# Seminar notes: a nanobody against a NIPSNAP domain-containing protein

The target was a NIPSNAP domain-containing protein, possibly one domain of the full chain: MDEVIDVFLEYKIDQNYVTQYEEYMPTVKRMLETFGAYDIKWFEAANDQPYLYVEMFKVNKHEHYEAIKSLRQAEENHFSKEFALFVDGGARKIHCWAFKQKKI

The binder was a nanobody of 118 residues, and we began from this design: QVQLVEYGGGSVQAGGYLRLSCVASGSTSSINGMGWYRQAPGKERELVASITKNDLLIYADSVKGRFTISRDNAKNTVYLQMNSLKPEDTAVYYCAALTLSDVVRYYWGQGTQVTVSS

Co-folded model of the target and the binder:
Amino acid sequence: MDEVIDVFLEYKIDQNYVTQYEEYMPTVKRMLETFGAYDIKWFEAANDQPYLYVEMFKVNKHEHYEAIKSLRQAEENHFSKEFALFVDGGARKIHCWAFKQKKI
Amino acid sequence: QVQLVEYGGGSVQAGGYLRLSCVASGSTSSINGMGWYRQAPGKERELVASITKNDLLIYADSVKGRFTISRDNAKNTVYLQMNSLKPEDTAVYYCAALTLSDVVRYYWGQGTQVTVSS
């Protein structure tokens, strides 16, 4: 039986590229879906963290998470190079974690 | 540029089957994933199934065990075998292709109607 994995991406956007970044996100959503992501949510910080964004989504297999992480963080692919142009500090500052939900 | 041509849609009774095909042409070497979305009236377009260049297979939970995606690289064609069809599978089905290697872009076919009656 597949096990649901919650994935989080966190990064800051360069203030000069906010509009371009936000216009690019529909393409990012389609990429995520193609690689197995669902229940995709996109957040901007609601406090004193200007230009901080979070993506949250679920995948059903660890290999789906690994494929997405590779596309988002590895600088050798064209998608990550384009996306990193928007990110304050570049691709190295795109943080990606996978969690399994615990029962309280 | 990538062009997608779909066929195989139609009307069937619940419990029936259909097979959709999507032929890709143009800059097909730049495609990193292909698949099928569907859109029912009043609903958002949703992923049904996809297959990546490295043969990663993705299915929506609602179709797992009933639908099978496959491809023939020699023909640049992706298939969706739809078995055990239900009325809730009724939608316009769209072939889609994602390019990631030279231009990050999503391409859509024209859509084909699938209607499943009780």
């Amino acid at each position: 039986m597949d096990e649901v994995i919650d994935v989080f991406l966190e990064y800051k956007i360069d203030q000069n590229y906010v509009t371009q970044y936000e216009e690019y996100m529909p393409t990012v959503k389609r990429m995520l879906e193609t690689f197995g992501a669902y229940d995709i949510k996109w957040f901007e910080a609601a406090n004193d963290q200007p230009y901080l964004y979070v993506e949250m989504f679920k995948v059903n297999k660890h290999e789906h998470y690994e494929a997405i992480k590779s596309l988002r963080q590895a600088e050798e692919n064209h998608f990550s190079k384009e996306f990193a142009l928007f990110v304050d500090g570049g691709a190295r500052k795109i943080h990606c974690w996978a969690f399994k939900q615990k029962k309280i | 540029q990538v062009q997608l041509v779909e066929y195989g849609g139609g009307s069937v009774q619940a419990g029936g089957y259909l097979r959709l095909s999507c032929v890709a042409s143009g800059s097909t070497s730049s495609i990193n994933g292909m698949g099928w979305y569907r859109q029912a009236p009043g609903k958002e377009r949703e992923l049904v199934a996809s297959i990546t260049k490295n043969d990663l297979l993705i299915y929506a939970d609602s179709v797992k065990g009933r639908f099978t995606i496959s491809r023939d690289n020699a023909k640049n064609t992706v298939y969706l075998q739809m078995n055990s069809l239900k009325p809730e599978d009724t939608a316009v089905y769209y072939c889609a292709a994602l390019t990631l290697s030279d231009v990050v872009r999503y391409y859509w076919g024209q859509g084909t109607q699938v209607t499943v009656s009780s």

Every structure and every verdict in this talk came from computation; nobody measured binding. Residues are numbered sequentially along each chain, so the nanobody numbers are not a standard antibody scheme.

In the starting model, the binder sat mostly against helical surface of the target, with contacts on the nearby loop residues G36 and N60. From the third CDR, L98 packed on the target's M31 and T34, L100 on F35 and L71, and V104 on Y24 and F79. Y106 lay against R30 and hydrogen-bonded to T34, while the backbone of D102 hydrogen-bonded to H78.

The second CDR covered the neighboring surface. S50 touched T34 and hydrogen-bonded to its backbone, T52 packed on F35, L56 on E63 and H64, and I58 on F35 and G36. The framework helped too: Y37 packed on R30 and E33 and hydrogen-bonded to E33, W108 packed on R30, D61 hydrogen-bonded to N60, and K64 formed a salt bridge with D2.

Each variant was compared with the current lead, which at the outset was this starting design.

## 1. G33V

Applied to this binder, G33V was predicted to be strongly detrimental to binding the target. G33 sat in the first CDR, where it made only slight contact with the target's T34. Glycine has no side chain, and valine put a branched, greasy one in its place. The variant gave no placement the model could trust, so no new contacts can be read. The likely problem was bulk in a spot with little room. The current lead stayed as it was.

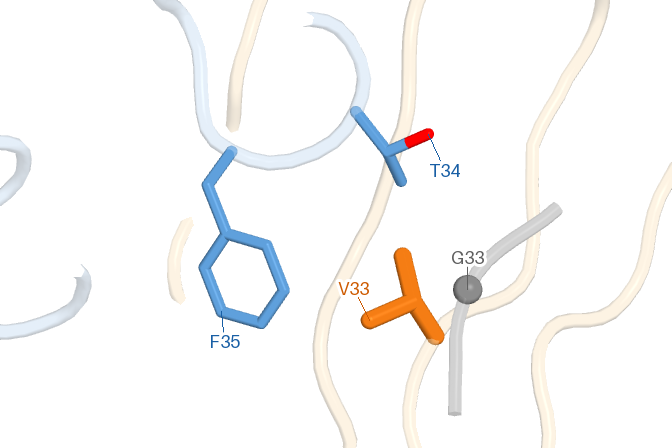
Close-up of G33V, with the old side chain in gray, the new one in orange and the target's T34 and F35 in blue. Throughout, dashed lines are the polar contacts of just the one model drawn; the discussion ignores those that don't recur across predictions.

## 2. L100Y

For the substitution L100Y, the predicted affinity flag read flat. L100, in the third CDR, had packed on the target's F35 and L71. Y100 kept L71, gave up F35 and picked up H78. Elsewhere, I58 now packed on H64, and the backbone of V104 hydrogen-bonded to E82. Tyrosine is larger but still has an aromatic face to lay on a nonpolar neighbor, which may be why the exchange came out even. The lead was not replaced.

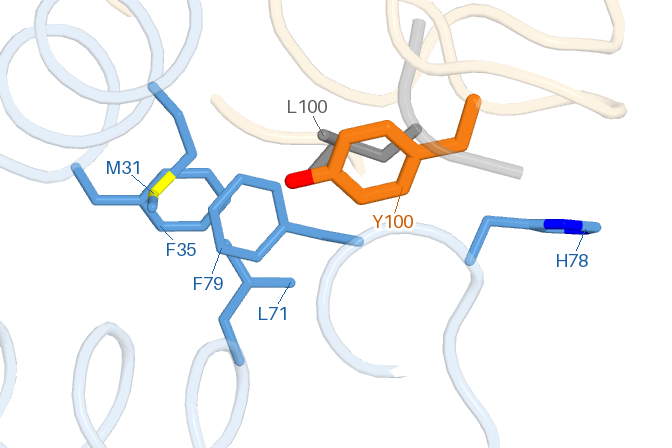
Close-up of L100Y with the target's M31, F35, L71, H78 and F79.

## 3. L56A

Incorporating L56A was predicted to reduce affinity by a large margin. In the lead, L56 of the second CDR packed on the target's E63 and H64. Alanine is also nonpolar but much shorter, and the model could not settle on a reliable pose for the variant. The simplest inference is that too little side chain was left to cover that patch. The lead carried on unchanged.

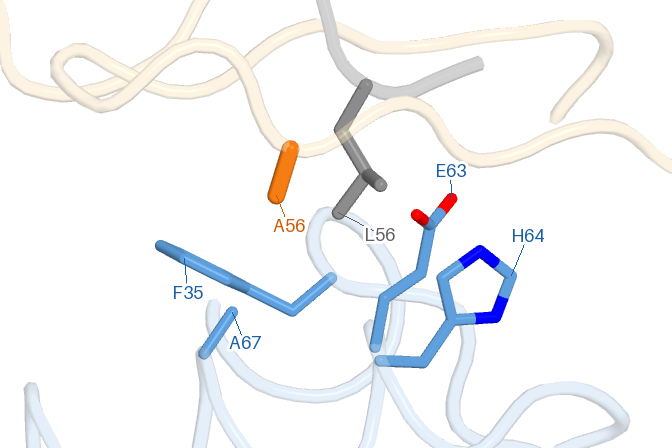
Close-up of L56A with the target's F35, E63, H64 and A67.

## 4. I58D

We looked at I58D next, and the predicted call was a large loss of binding. I58, also in the second CDR, had packed on the target's F35 and G36. Aspartate swapped a greasy side chain for a negatively charged one, and confidence in the pose was lost. A charge set beside the aromatic ring of F35 would probably be poorly accommodated. The lead held its place.

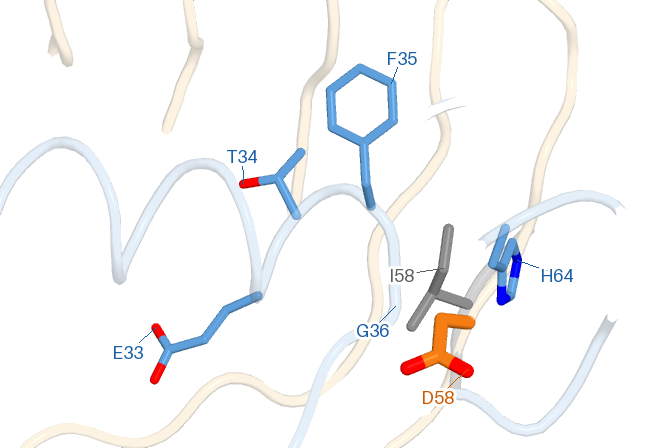
Close-up of I58D with the target's E33, T34, F35, G36 and H64.

## 5. L56Q

The predicted effect of L56Q on binding was strongly detrimental. This was the same second-CDR position that had carried alanine two variants earlier, where leucine lay against the target's E63 and H64. Glutamine has comparable length but ends in a polar amide. Again there was no dependable pose to inspect. Set beside L56A, the result suggests that length alone was not enough, and that the nonpolar character of leucine mattered as well. The lead remained in force.

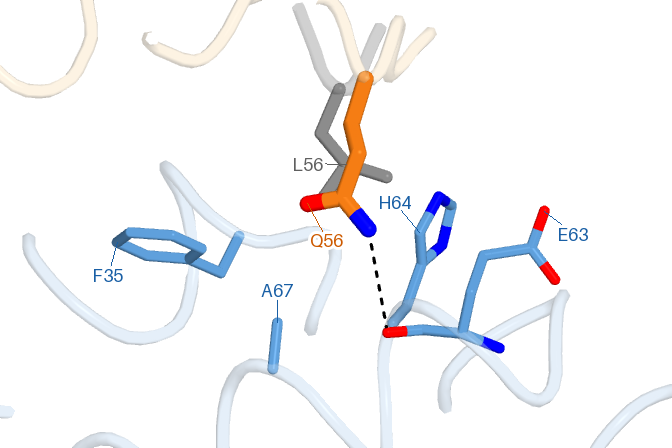
Close-up of L56Q with the target's F35, E63, H64 and A67.

## 6. I58L

Applied to this binder, I58L was predicted to be strongly detrimental to binding the target. That is a striking verdict for so mild a substitution: leucine and isoleucine have the same size and the same greasy character, and differ only in where they branch. Isoleucine had packed on the target's F35 and G36, whereas the leucine variant yielded no trustworthy placement. Shape may have been the issue, but the contacts cannot confirm it. The lead was kept.

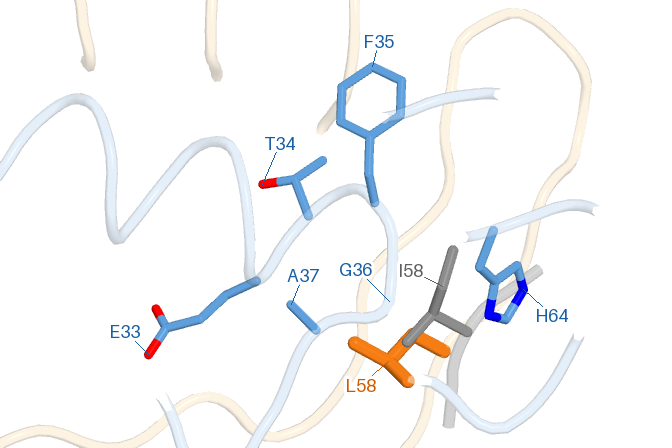
Close-up of I58L with the target's E33, T34, F35, G36, A37 and H64.

## 7. L100Q

The predicted affinity flag for L100Q came back flat. L100 had packed on the target's F35 and L71; Q100 dropped both and hydrogen-bonded to N77 instead. The backbone of V104 gained a hydrogen bond to E82, while L98 lost its packing on T34. A polar side chain found a polar partner, which perhaps offset the lost greasy contact. The lead did not change.

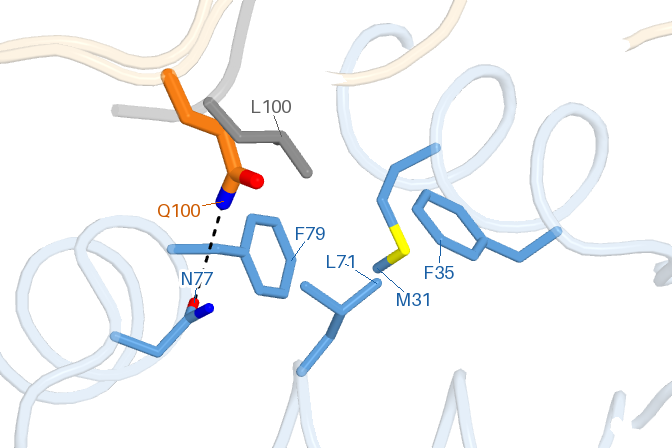
Close-up of L100Q with the target's M31, F35, L71, N77 and F79.

## 8. L98G

Incorporating L98G was predicted to reduce affinity, and by a lot. L98, in the third CDR, packed on the target's M31 and T34. Glycine removed the side chain altogether, and the model no longer placed the binder with confidence. The loss of that nonpolar contact is the likely reason, though glycine also makes a loop more flexible, and the two effects cannot be separated here. The lead stood.

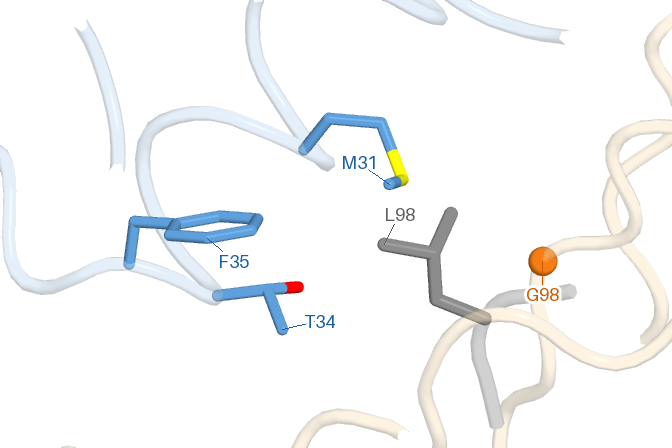
Close-up of L98G with the target's M31, T34 and F35.

## 9. L100K

We then looked at L100K, and the predicted call was that it did nothing to binding. L100 had rested on the target's F35 and L71. K100 kept L71, added F79 and hydrogen-bonded to N77. Around it, L56 now reached F35 and I58 reached H64, but K64 lost its salt bridge with D2. Lysine pairs a long nonpolar stem with a charged tip, so it could plausibly serve both kinds of neighbor. The lead was retained.

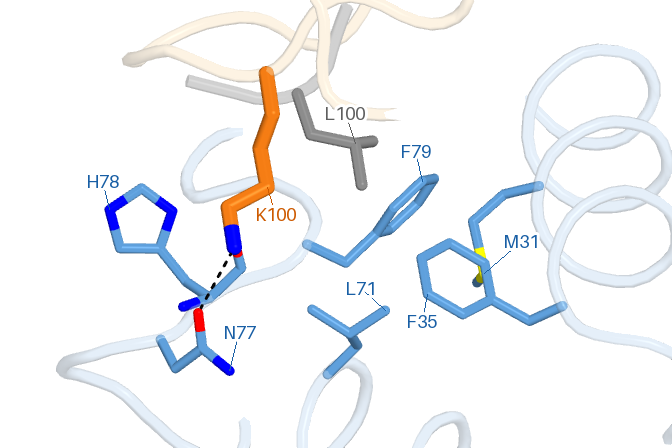
Close-up of L100K with the target's M31, F35, L71, N77, H78 and F79.

## 10. S50G

The predicted effect of S50G on binding was strongly detrimental. S50 opened the second CDR, where its side chain hydrogen-bonded to the backbone of the target's T34 and also packed on that residue. Glycine has no side chain with which to do either, and the variant had no reliable pose. The loss of that small polar contact is a reasonable explanation. The lead was unaffected.

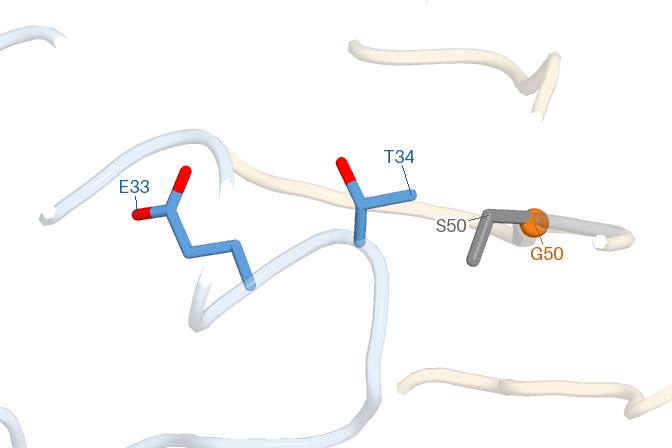
Close-up of S50G, the variant laid onto the earlier design's pose, with the target's E33 and T34.

## 11. S101Y

Applied to this binder, S101Y was predicted to be plainly detrimental to binding the target, though less severely than S50G. S101, in the third CDR, had only grazed the target's H78. Y101 packed on N77, and the neighboring L100 gained packing on F79 and backbone hydrogen bonds with H78 and F79. By contact alone this looked like a gain, so the contacts do not explain the verdict. The lead was left in place.

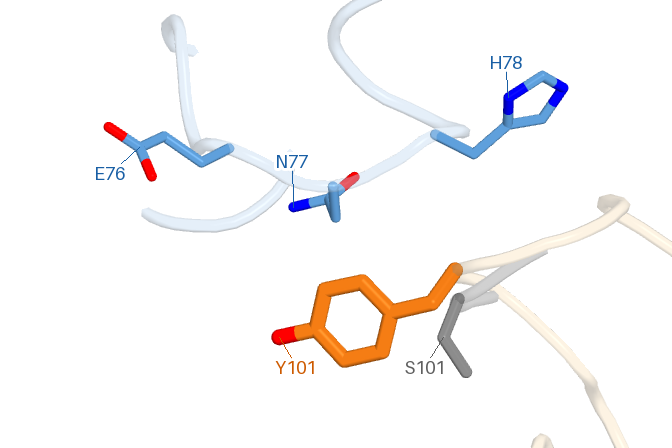
Close-up of S101Y with the target's E76, N77 and H78.

## 12. G33H

For G33H, the predicted affinity flag pointed down, and far down. This was the first-CDR glycine again, the one in slight contact with the target's T34. Histidine brought a polar ring where valine had brought a small greasy branch, and once more no confident placement emerged. Since two such different side chains both failed in the model, size is a likelier culprit than polarity. The lead persisted.

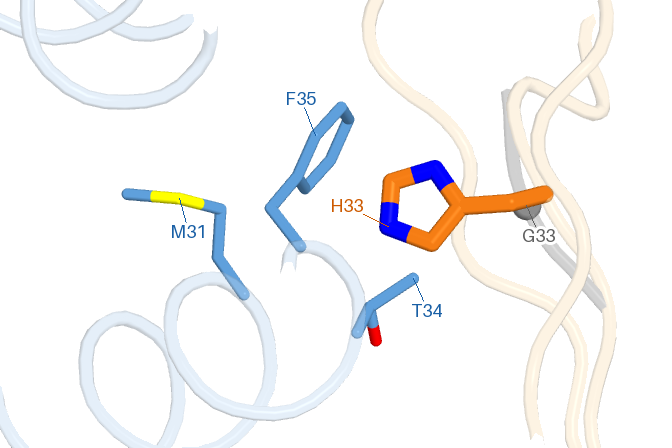
Close-up of G33H, the variant laid onto the earlier design's pose, with the target's M31, T34 and F35.

## 13. D102N

Incorporating D102N was predicted not to alter affinity. D102, in the third CDR, had used its backbone to hydrogen-bond to the target's H78. N102 lost that bond and only brushed H78 and E82, while V104 gained packing on E82. Asparagine is close to aspartate in size but carries no charge, so the charge itself seemed to matter little here. The lead was not displaced.

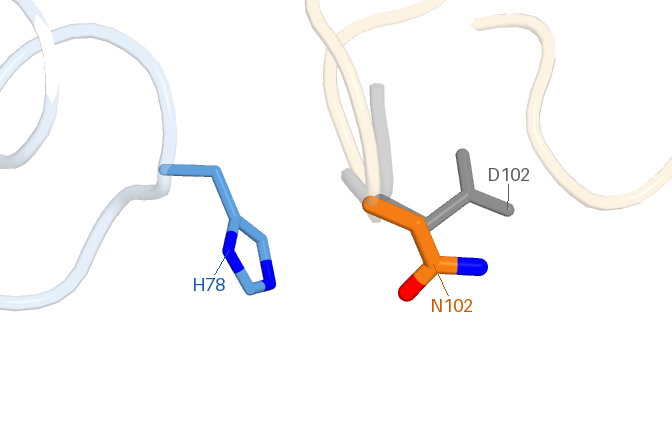
Close-up of D102N with the target's H78.

## 14. I58S

We looked at I58S, and the predicted call was enhanced binding, a plain improvement. I58 had packed on the target's F35 and G36; S58 merely skimmed G36. So the design improved in the model while giving up visible contact. Serine is small and neutral, and one inference is that this spot did not need a greasy side chain, provided that its replacement brought neither charge nor awkward bulk. I58S was carried forward as the current lead.

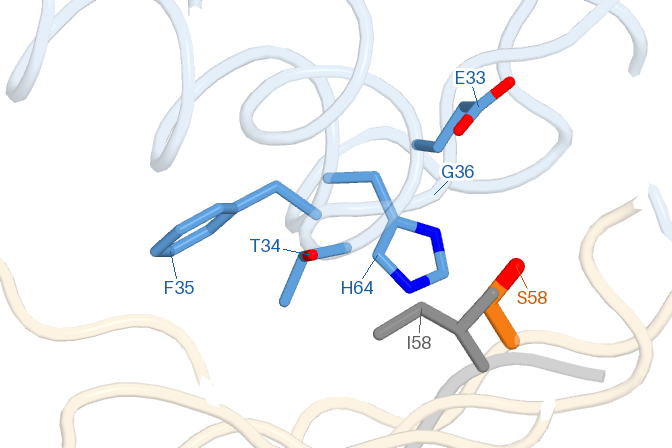
Close-up of I58S with the target's E33, T34, F35, G36 and H64.

## 15. S101Q

The predicted effect of S101Q on binding, now tested with S58 in place, was neutral. S101 had barely met the target's H78, and Q101 did no more. Glutamine is longer but still polar and uncharged, and with so little contact before or after, an even result is unsurprising. The lead with S58 continued.

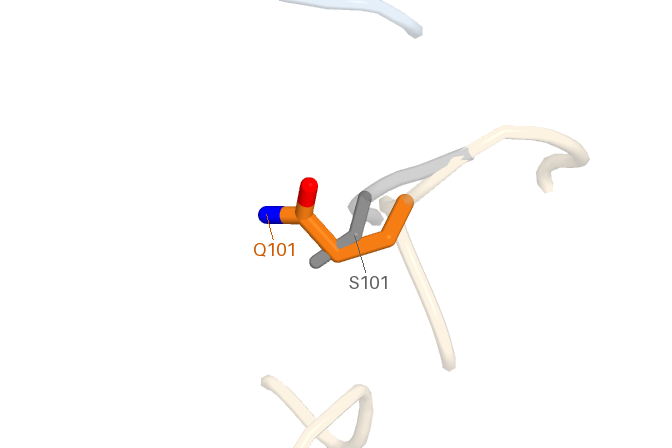
Close-up of S101Q, with no target residue close enough to be drawn.

## 16. Y106W

Applied to this binder, Y106W was predicted to be plainly detrimental to binding the target. Y106, near the end of the third CDR, packed on the target's R30 and hydrogen-bonded to T34. W106 still packed on R30 and now on T34 as well, but the hydrogen bond was gone. Tryptophan is also bulkier, so either the lost bond or the added size could be to blame. The lead kept its tyrosine.

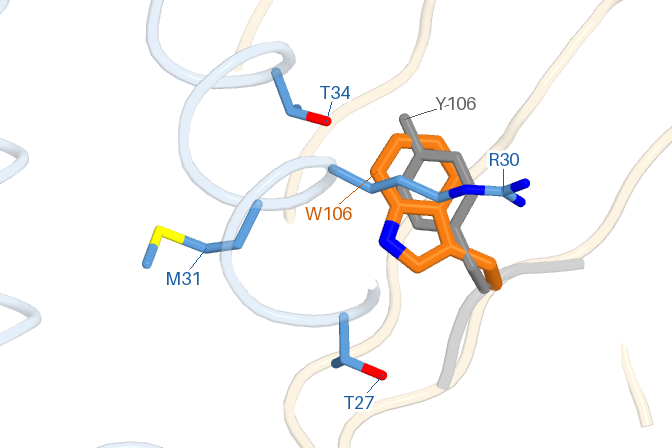
Close-up of Y106W with the target's T27, R30, M31 and T34.

## 17. V104T

The predicted affinity flag for V104T was flat. In the lead, V104 packed on the target's H78 and F79. T104 kept F79, added T27, and formed hydrogen bonds to Y24 and E82, with its backbone also bonding to E82. In return, L100 lost its packing on F35, and D102 lost its backbone hydrogen bond to H78. Threonine is about the size of valine but has a hydroxyl, and its new polar contacts were probably balanced by losses next door. The lead went on as before.

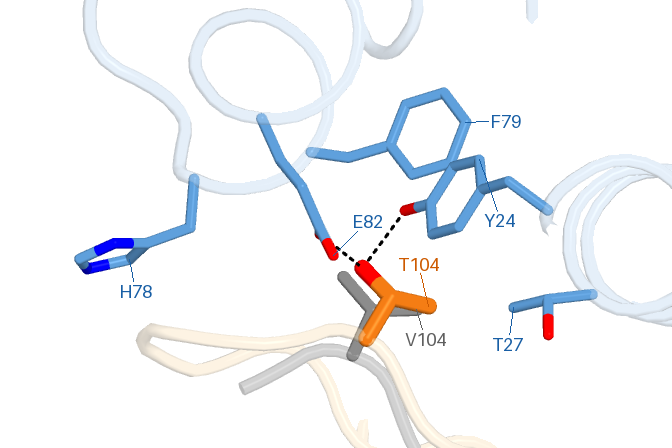
Close-up of V104T with the target's Y24, T27, H78, F79 and E82.

## 18. Y106F

Incorporating Y106F was predicted to boost affinity by a large margin. The substitution removed only the tyrosine's hydroxyl. With it went the hydrogen bond to the target's T34, while the packing on R30 remained. W106 had lost the same bond and fared worse, so that loss was evidently not the decisive harm there; the extra bulk looks more suspect. A flat aromatic ring without a polar group to satisfy probably suited this spot better. Y106F joined I58S in the current lead.

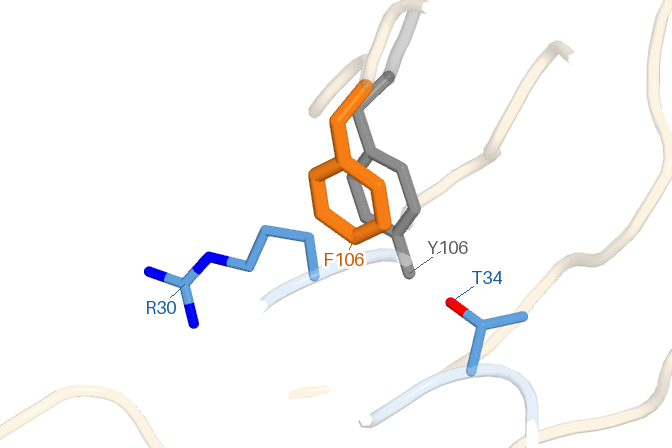
Close-up of Y106F with the target's R30 and T34.

## 19. D102Y

We looked at D102Y, and the predicted call was no change in binding. In this lead, D102 only grazed the target's H78. Y102 packed on H78 and hydrogen-bonded to it through its backbone, but V104 lost its packing on E82. A large aromatic side chain was therefore tolerated without a net gain, perhaps because one contact was traded for another. The lead kept D102.

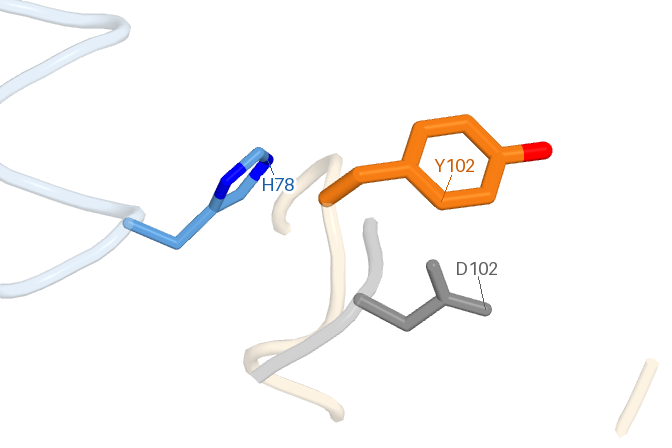
Close-up of D102Y with the target's H78.

## The best design and what this target wants

The best design overall carried two substitutions, I58S and Y106F, and was predicted to be far better than the start: QVQLVEYGGGSVQAGGYLRLSCVASGSTSSINGMGWYRQAPGKERELVASITKNDLLSYADSVKGRFTISRDNAKNTVYLQMNSLKPEDTAVYYCAALTLSDVVRFYWGQGTQVTVSS

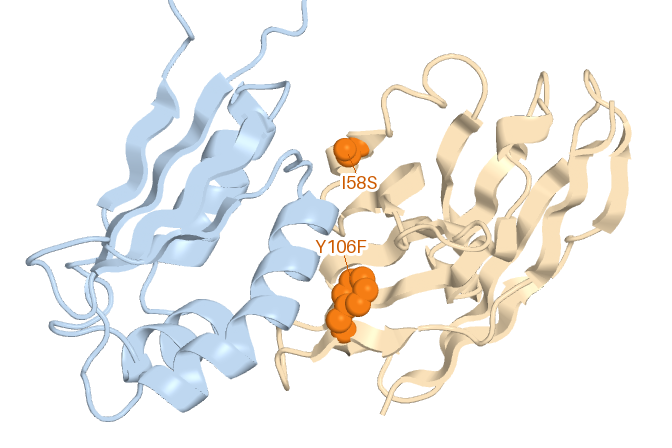
The whole final complex, with the target in pale blue, the binder in pale orange and the side chains that differ from the start as orange spheres.

In its confident model, L98 reached the target's F35 as well as M31 and T34, and V104 touched Y24, H78, F79 and E82. F106, Y37 and W108 all lay against R30.

The predictions favor a snug, largely nonpolar surface against the target's helices, with a few well-placed polar contacts. At position 56, they favor leucine over E63 and H64, since both a shorter side chain and a polar one fared far worse. At 98, leucine should stay against M31 and T34, although only glycine was tried. At 50, serine's small hydroxyl appears worth keeping for the backbone of T34, again on the evidence of one substitution.

Position 106 favors an aromatic ring against R30, with phenylalanine ahead of tyrosine and tryptophan behind both. Position 58 favors small, neutral serine; aspartate and leucine both fell far below isoleucine, so neither charge nor greasiness is a safe choice there. Position 33 favors glycine, and side chains as different as valine and histidine are best avoided.

Other positions were more forgiving. At 100, tyrosine, glutamine and lysine all matched leucine, and 102 accepted asparagine or tyrosine in place of aspartate. Threonine matched valine at 104. At 101, glutamine was tolerated but tyrosine was not, even though it added contacts. That is perhaps the broadest lesson: in these predictions, more contact did not reliably mean a better binder. Y37, T52 and W108 also touched the target, but they were never varied, so their importance remains open.